# Side-chain substitutions in a minibinder against an archaeal DUF2240 protein

The target was an archaeal protein of the DUF2240 family. The site of interest lay toward its C-terminus, where helices and a short loop presented a mixture of hydrophobic, polar and charged side chains.

Target sequence: MSDELKNILASIFRMGKGSSLSRVEMRNLLVYNLRWFSPEKADRVVESAISSGLVRTEKDGMIVPAFDISSVKLDIDYTPPRDLDLEKMVRPLFERLIDTIMTTGLDRKETVRSINKKVTELNMIFPCAAVFVGIERGADMSAFYPEIENSILFQEGSRVA

Starting minibinder, 89 residues: SKDKIEKLLKDLMDFLKKKGMSEEDIKELFGEIYKYLEEGNIKKAFEVFKNKIDLAKFKLLKDVIKDFEDMKELKEYKDKIEEAFKESS

This is the structural model for those sequences.
Amino acid sequence: MSDELKNILASIFRMGKGSSLSRVEMRNLLVYNLRWFSPEKADRVVESAISSGLVRTEKDGMIVPAFDISSVKLDIDYTPPRDLDLEKMVRPLFERLIDTIMTTGLDRKETVRSINKKVTELNMIFPCAAVFVGIERGADMSAFYPEIENSILFQEGSRVA
Amino acid sequence: SKDKIEKLLKDLMDFLKKKGMSEEDIKELFGEIYKYLEEGNIKKAFEVFKNKIDLAKFKLLKDVIKDFEDMKELKEYKDKIEEAFKESS
Repeated sequence: MSDELKNILASIFRMGKGSSLSRVEMRNLLVYNLRWFSPEKADRVVESAISSGLVRTEKDGMIVPAFDISSVKLDIDYTPPRDLDLEKMVRPLFERLIDTIMTTGLDRKETVRSINKKVTELNMIFPCAAVFVGIERGADMSAFYPEIENSILFQEGSRVA
Repeated sequence: SKDKIEKLLKDLMDFLKKKGMSEEDIKELFGEIYKYLEEGNIKKAFEVFKNKIDLAKFKLLKDVIKDFEDMKELKEYKDKIEEAFKESS
């Protein structure tokens, strides 16, 4: 999932004239220049890029990559897979974290209880506590790391203690 | 007081270094806080600290430490520093 999103982002940031793009510019590149997505799906791709931590939003509302664009290798004829599941990409972070931990054998109730225990005992925000539980259970949580880091940075002025 | 905050921040950074966090990461996380403390802007220093401490916890968790007791100790450093900020504002 994140590899395809990196490919999509590298494509549009390489087309841009500078190192940053607005949300509207990103959508327009995906819809009108590349013709890969409908406007609705392009908006979901942009939302997924932000929520996954692959891009950061700067104070002026401009968006910059949070990974090395030049490291992405794209064939000249690259296009996203037709089976790209945009609904999975837009699902709330907490739901995706819970689902991943559940693959280790806990039910949802047990999973949420374990996460909330870490939140309380360690004074951790929920996403960090979920990663801790996942690691303890042997799940690979690494796909969430950029998104969680970005959410911490994005919420600087509205952080809950 | 500013001196108390800076002492506790140094203790936190020494803890993070001992646990394997690079000095480069530590400077990136906490350097801005010292800037605001020198300017006397305790409110902005506190805002930056609250954000950066969560990021520090996450970096330790994913890259260095999976130990519950180490994360509990980090919580204690956070609590002491937050109290010192509140006493200074």

Each candidate was built from the best design so far, called the parent, and compared with it. All structures and effects on binding described here came from computational prediction, and none was measured in a laboratory.

## 1. Lys75→Tyr

Substituting Lys75→Tyr in helix 5 of the binder decreased predicted affinity, and the starting design remained the parent. Neither sequence could be placed reliably on the target, so no contacts were available to explain the difference.

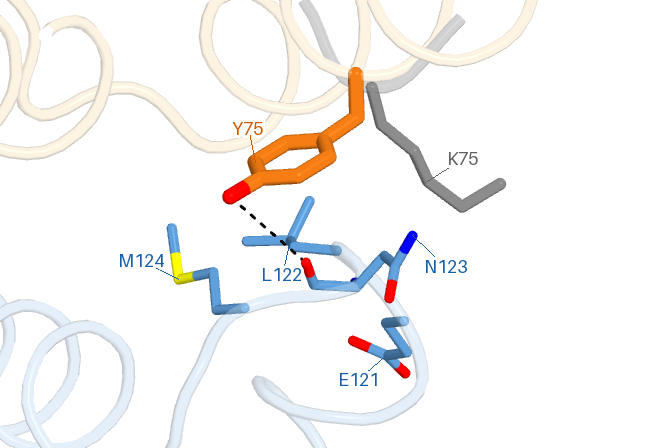
Lys75→Tyr near target Glu121, Leu122, Asn123 and Met124, with the old side chain gray, the new one orange and target residues blue. These views use one predicted model apiece and draw its polar contacts as dashes; some don't hold up in repeat predictions, and the text doesn't count them.

## 2. Lys52→Arg and Phe58→Val

A candidate combining Lys52→Arg and Phe58→Val, both in helix 4, came out ahead in the prediction and became the parent. A well-defined binding mode emerged, in which Arg52 formed a salt bridge with target Glu156 and Val58 sat against target Cys128, Tyr145 and Glu149. Arginine may have reached the carboxylate more readily than lysine, and valine may have fitted where phenylalanine was too bulky, but their contributions could not be separated.

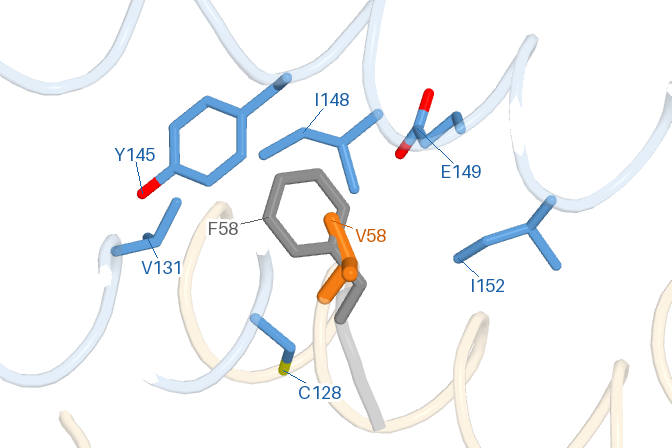
Phe58→Val among target Cys128, Tyr145, Ile148 and Glu149.

## 3. Phe68→Tyr

Predicted affinity was essentially unchanged by Phe68→Tyr in helix 5, and the parent was retained. Phenylalanine had rested against target Glu121 and Leu122. Tyrosine kept the leucine contact and hydrogen-bonded to Glu121, a gain perhaps offset by the cost of removing water from the polar groups.

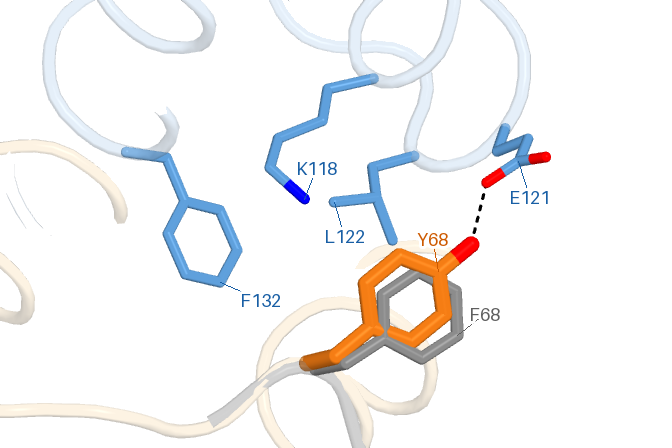
Phe68→Tyr beside target Lys118, Glu121, Leu122 and Phe132.

## 4. Lys75→Tyr

On the parent carrying Arg52 and Val58, Lys75→Tyr came out behind in the prediction and was dropped. Lysine had lain along target Glu121, Leu122 and Asn123, whereas the candidate had no dependable placement. In this arrangement of the interface, a flexible chain may have been easier to accommodate than a rigid ring.

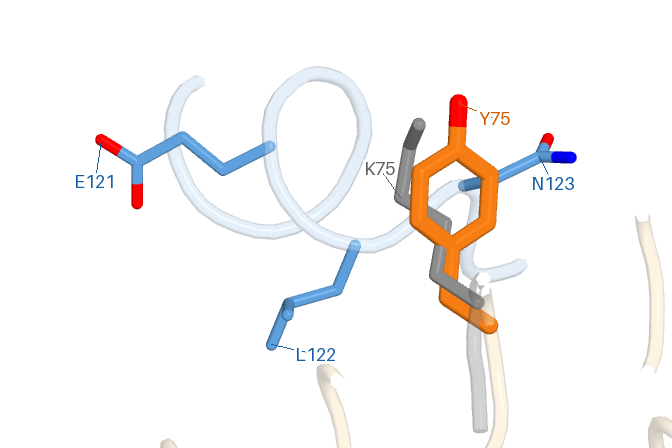
Lys75→Tyr alongside target Glu121, Leu122 and Asn123.

## 5. Leu61→Ile

The helix 4 substitution Leu61→Ile decreased predicted affinity and was not kept. Leucine had nestled against target Val131, Phe132 and Ile135, with its backbone hydrogen-bonded to target Tyr145. With isoleucine the binding mode became uncertain. Because these residues are isomers, the result suggested that shape mattered here, with branching next to the backbone fitting less well.

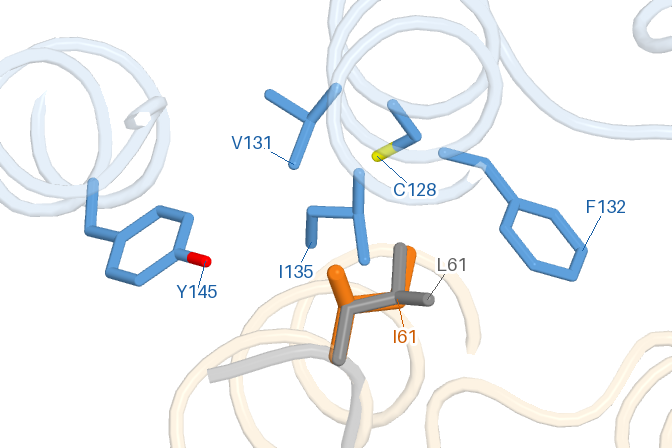
Leu61→Ile among target Val131, Phe132, Ile135 and Tyr145.

## 6. Glu47→Met and Lys72→Glu

Pairing Glu47→Met in helix 3 with Lys72→Glu in helix 5 left the candidate level with the parent in the prediction, and neither was adopted. Before and after, position 47 only grazed target Val160, as position 72 did target Leu122. Such marginal contact probably explained why the changes in charge were tolerated.

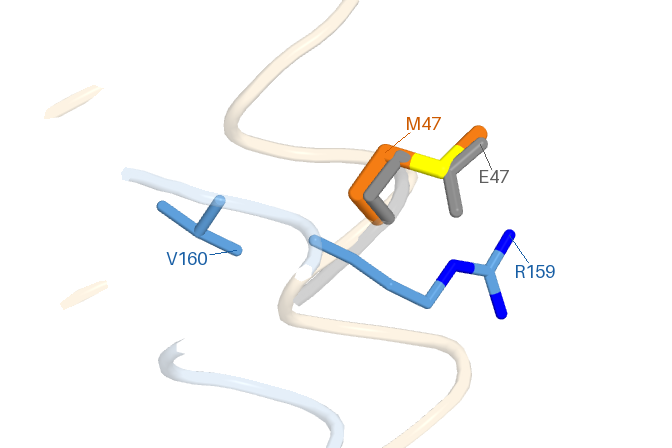
Glu47→Met near target Arg159 and Val160.

## 7. Val58→Thr

With Val58→Thr in helix 4, predicted affinity decreased sharply, so valine stayed. Valine had contacted target Cys128, Tyr145 and Glu149, but the threonine candidate could not be positioned with confidence. Threonine has nearly the same shape, with a hydroxyl replacing a methyl group, which pointed to a penalty for burying a polar group here.

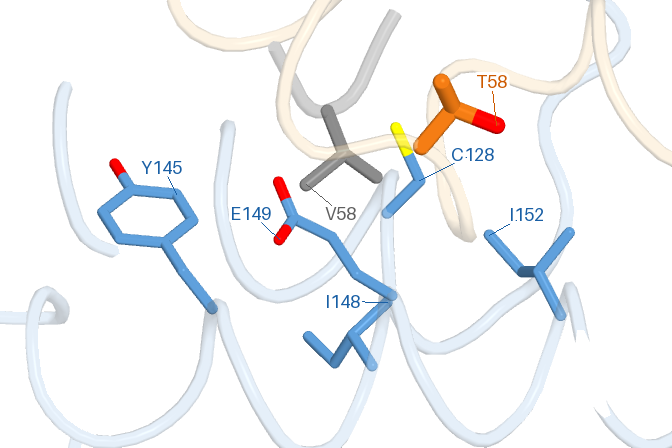
Val58→Thr laid onto the parent's pose, with target Cys128, Tyr145, Ile148 and Glu149.

## 8. Arg52→Phe and Leu61→Ala

Together, Arg52→Phe and Leu61→Ala in helix 4 put the candidate far behind in the prediction, and it was discarded. No reliable complex was obtained. Phenylalanine could not replace the salt bridge to target Glu156, and alanine was probably too short to cover target Val131, Phe132 and Ile135. Either loss could have dominated.

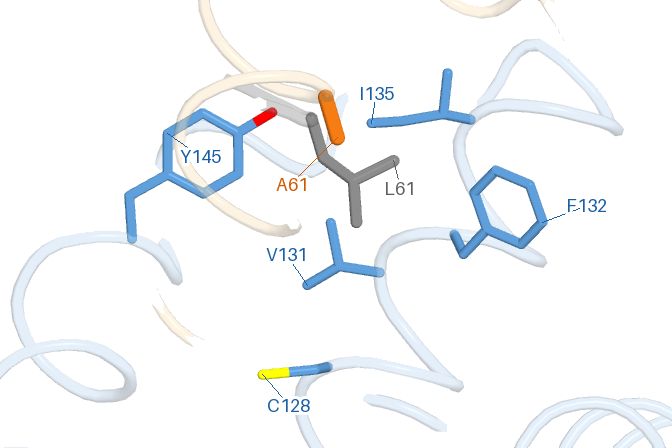
Leu61→Ala facing target Val131, Phe132, Ile135 and Tyr145.

## 9. Arg52→Ala

Made alone, Arg52→Ala decreased predicted affinity, and arginine was retained. Truncation removed the group that had paired with target Glu156, and the binder's position became ill-defined. This supported a contribution from Arg52 itself, plausibly through both its reach and its positive charge.

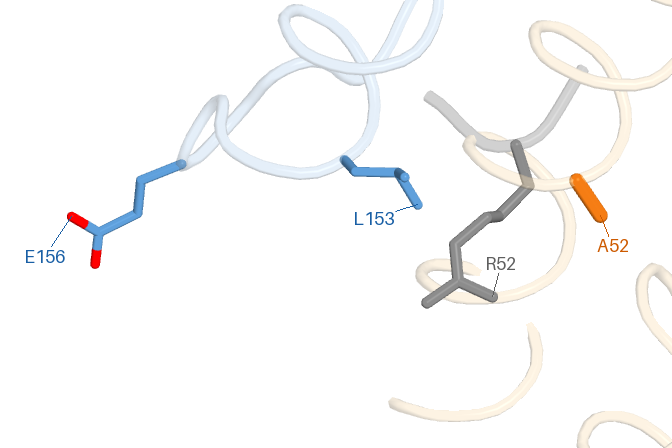
Arg52→Ala opposite target Leu153 and Glu156.

## 10. Val58→Glu

The Val58→Glu candidate came out far behind in the prediction and was set aside. It lacked a trustworthy binding mode. In the space valine had occupied, glutamate would have brought a carboxylate close to target Cys128, Tyr145 and Glu149, so both charge burial and repulsion from Glu149 were likely penalties.

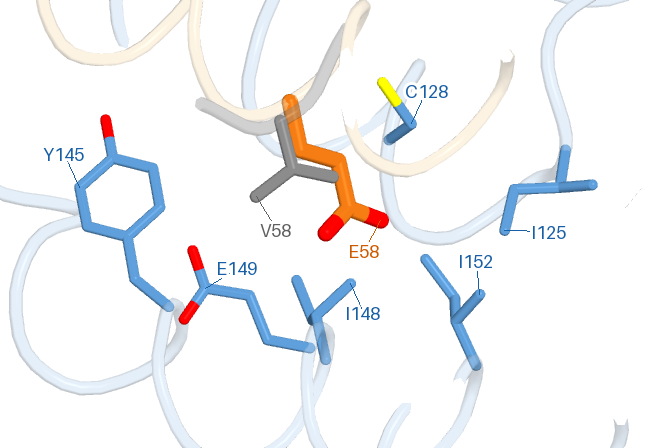
Val58→Glu superimposed on the parent's pose, with target Cys128, Tyr145, Glu149 and Ile152.

## 11. Asp54→Leu and Phe68→Ser

Combining Asp54→Leu in helix 4 with Phe68→Ser in helix 5 caused a large decrease in predicted affinity, and the parent stood. Asp54 had contacted target Ile125, and Phe68 had met target Glu121 and Leu122, but the candidate had no settled orientation. Losing the aromatic surface, the aspartate's polar character or both may have been responsible.

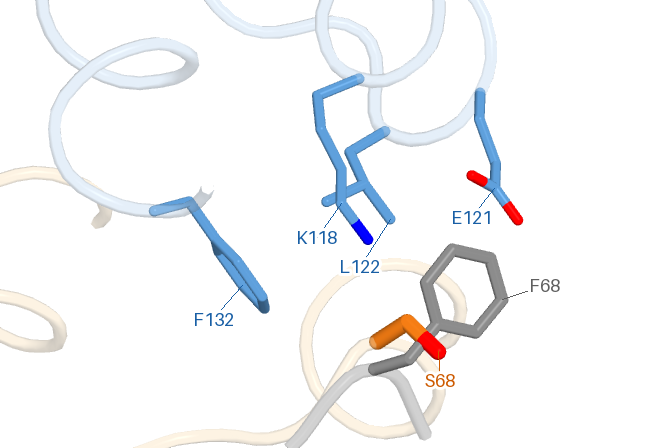
Phe68→Ser near target Lys118, Glu121, Leu122 and Phe132.

## 12. Leu55→Arg

Introducing Leu55→Arg into helix 4 decreased predicted affinity steeply, so leucine was kept. It had lain against target Glu149, Ile152 and Leu153, while the arginine candidate could not be placed reliably. Although Glu149 offered a possible charge partner, the neighbouring aliphatic residues apparently suited a hydrophobic side chain better.

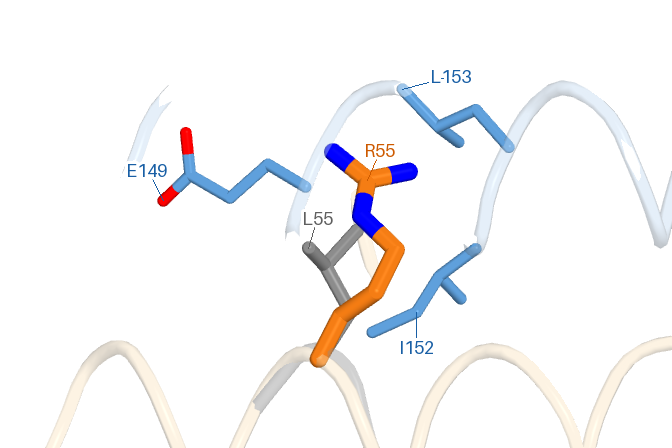
Leu55→Arg laid onto the parent's pose, with target Glu149, Ile152 and Leu153.

## 13. Lys44→Met

In helix 3, Lys44→Met made no appreciable difference to predicted affinity and was not carried forward. Lysine had only brushed target Val160, and methionine made no persistent contact with the target, consistent with a position at the edge of the interface.

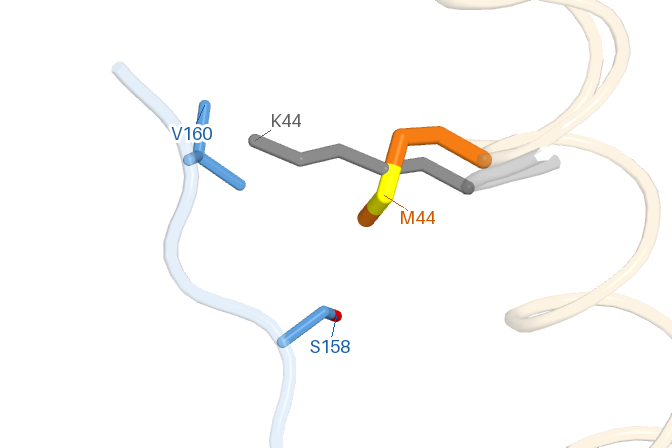
Lys44→Met near target Ser158 and Val160.

## 14. Asp79→Glu

The helix 5 candidate Asp79→Glu came out about even in the prediction, leaving the parent in place. Both acids made only glancing contact with target Asn123. Binder Lys78 newly engaged that asparagine, hydrogen-bonding to its backbone and side chain, but these additions brought no evident predicted benefit.

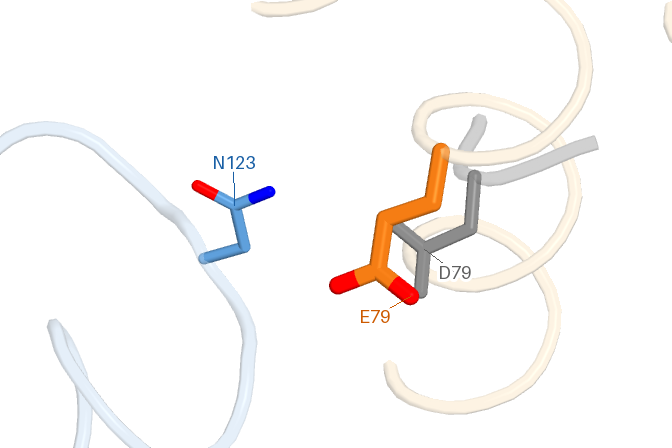
Asp79→Glu beside target Asn123.

## 15. Lys57→Phe

With Lys57→Phe in helix 4, predicted affinity increased greatly, and the candidate became the parent. Lysine had hydrogen-bonded to the backbone of target Asn123 while lying against target Met124 and Cys128. Phenylalanine gave up that bond but kept both sulfur-containing neighbours, probably covering them without the cost of burying a charge. Elsewhere, binder Leu61 reached target Cys128, binder Lys62 formed a salt bridge with target Glu149, and binder Phe68 met target Phe132, suggesting that the wider interface had seated more closely.

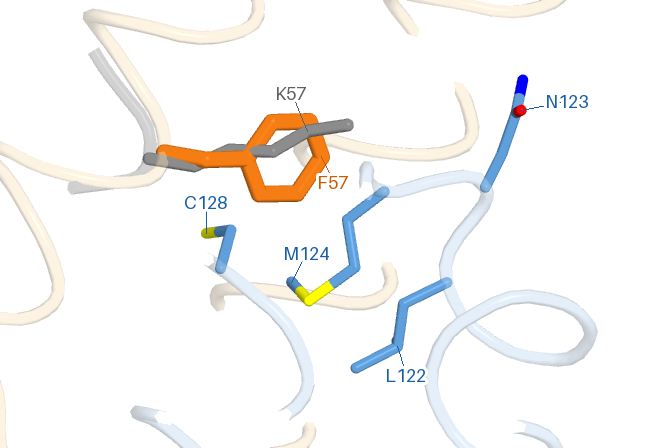
Lys57→Phe among target Leu122, Asn123, Met124 and Cys128.

## 16. Arg52→Asn and Asp54→Phe

The helix 4 pair Arg52→Asn and Asp54→Phe came out far behind in the prediction and was rejected. In the parent, Arg52 had paired with target Glu156, and Asp54 had touched target Ile125 and Ile152. The candidate's binding mode was uncertain. Asparagine could not form the salt bridge, and phenylalanine may have crowded the isoleucines, although neither effect was isolated.

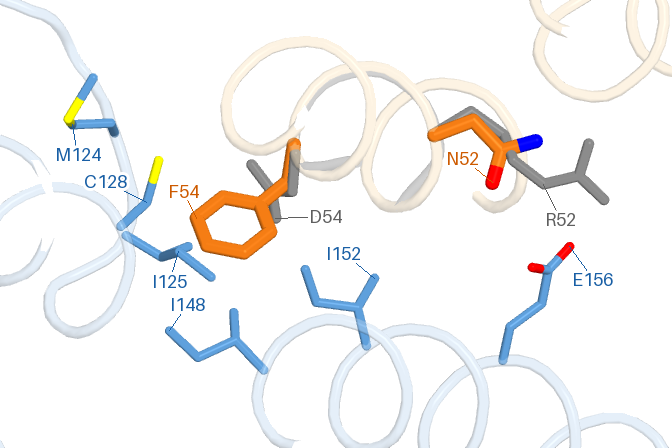
Arg52→Asn and Asp54→Phe superimposed on the parent's pose, with target Ile125, Cys128, Ile152 and Glu156.

## 17. Met71→Ser

After Met71→Ser in helix 5, predicted affinity decreased markedly, and methionine was retained. Methionine had spanned target Leu122 and Phe132, whereas serine reached only Phe132. Binder Val58 also lost contact with target Tyr145, although binder Lys75 gained contact with target Glu121. A long nonpolar side chain seemed necessary to fill this space.

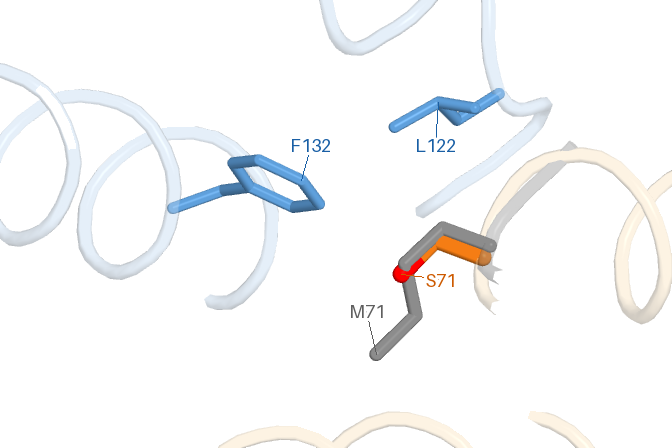
Met71→Ser beside target Leu122 and Phe132.

## 18. Lys75→Tyr

On the parent containing Phe57, Lys75→Tyr increased predicted affinity and was adopted. Lysine had contacted target Leu122 and Asn123, and tyrosine extended this coverage to Met124. Binder Asp54 gained a hydrogen bond to the backbone of target Ile125 and contact with target Cys128, while Phe57 reached target Val131. Binder Asn51 and Asp54 lost contact with target Glu156 and Ile152, respectively, and binder Glu32 no longer lay near the like charge of Glu156.

The same substitution had come out behind in candidates 1 and 4. Since the parent here differed from that of candidate 4 only by Lys57→Phe, the predicted benefit depended on that change, perhaps because both rings could gather around target Met124.

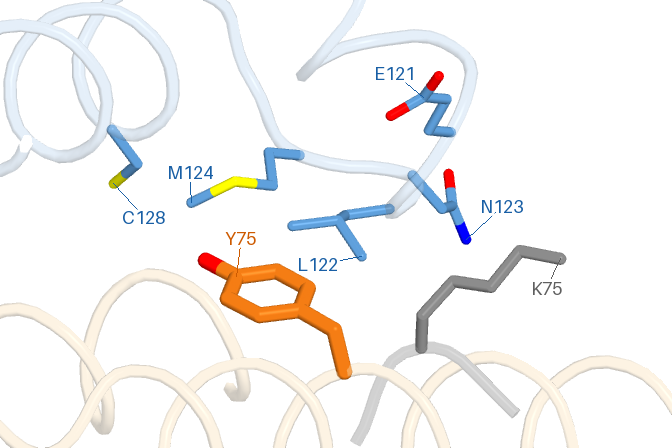
Lys75→Tyr alongside target Leu122, Asn123, Met124 and Cys128.

## The resulting design and the target's preferences

Candidate 18 was the best design overall and came out far ahead of the start in the prediction. It carried Lys52→Arg, Lys57→Phe, Phe58→Val and Lys75→Tyr, and its interface was modelled with confidence.

Final sequence: SKDKIEKLLKDLMDFLKKKGMSEEDIKELFGEIYKYLEEGNIKKAFEVFKNRIDLAFVKLLKDVIKDFEDMKELYEYKDKIEEAFKESS

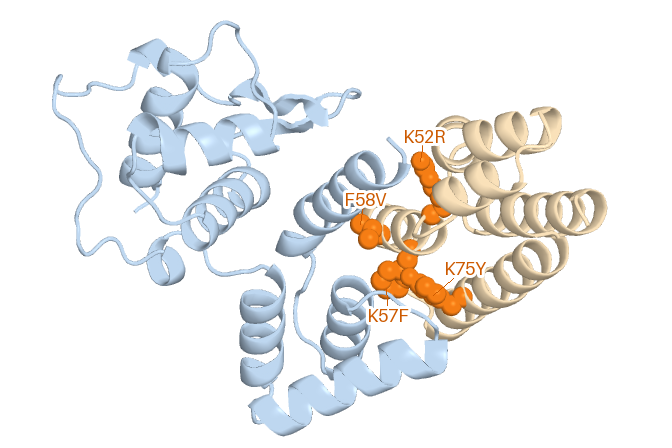
The whole final complex, with the target pale blue, the binder pale orange and side chains that differ from the start as orange spheres.

The predictions favored a hydrophobic centre on binder helix 4. An aromatic Phe57 covered target Met124, Cys128, Val131 and Phe132, and a small nonpolar Val58 met target Tyr145. Leucine suited position 55, against target Glu149 and Leu153, and position 61, against target Ile135 and Tyr145. Positive charges flanked this centre, with Arg52 paired to target Glu156 and Lys59 and Lys62 to target Glu149, although those lysines were never varied. Asp54 bonded to the target's loop backbone, but had been replaced only in paired substitutions.

On helix 5, the predictions favored a long nonpolar Met71 against target Phe132 and, once Phe57 was present, Tyr75 against target residues 122 to 124. Position 68 accepted either aromatic residue tried, while the polar Lys78, Asp79 and Glu82 hydrogen-bonded to target Asn123.

The changes to avoid, according to the predictions, were polar or charged residues at binder positions 55, 58 and 71, altered branching at 61, and removal of the arginine at 52. Substitutions at the rim and additional hydrogen bonds alone offered little. Overall, the predictions favored closely fitted nonpolar and aromatic side chains, bordered by positive charges facing the target's glutamates.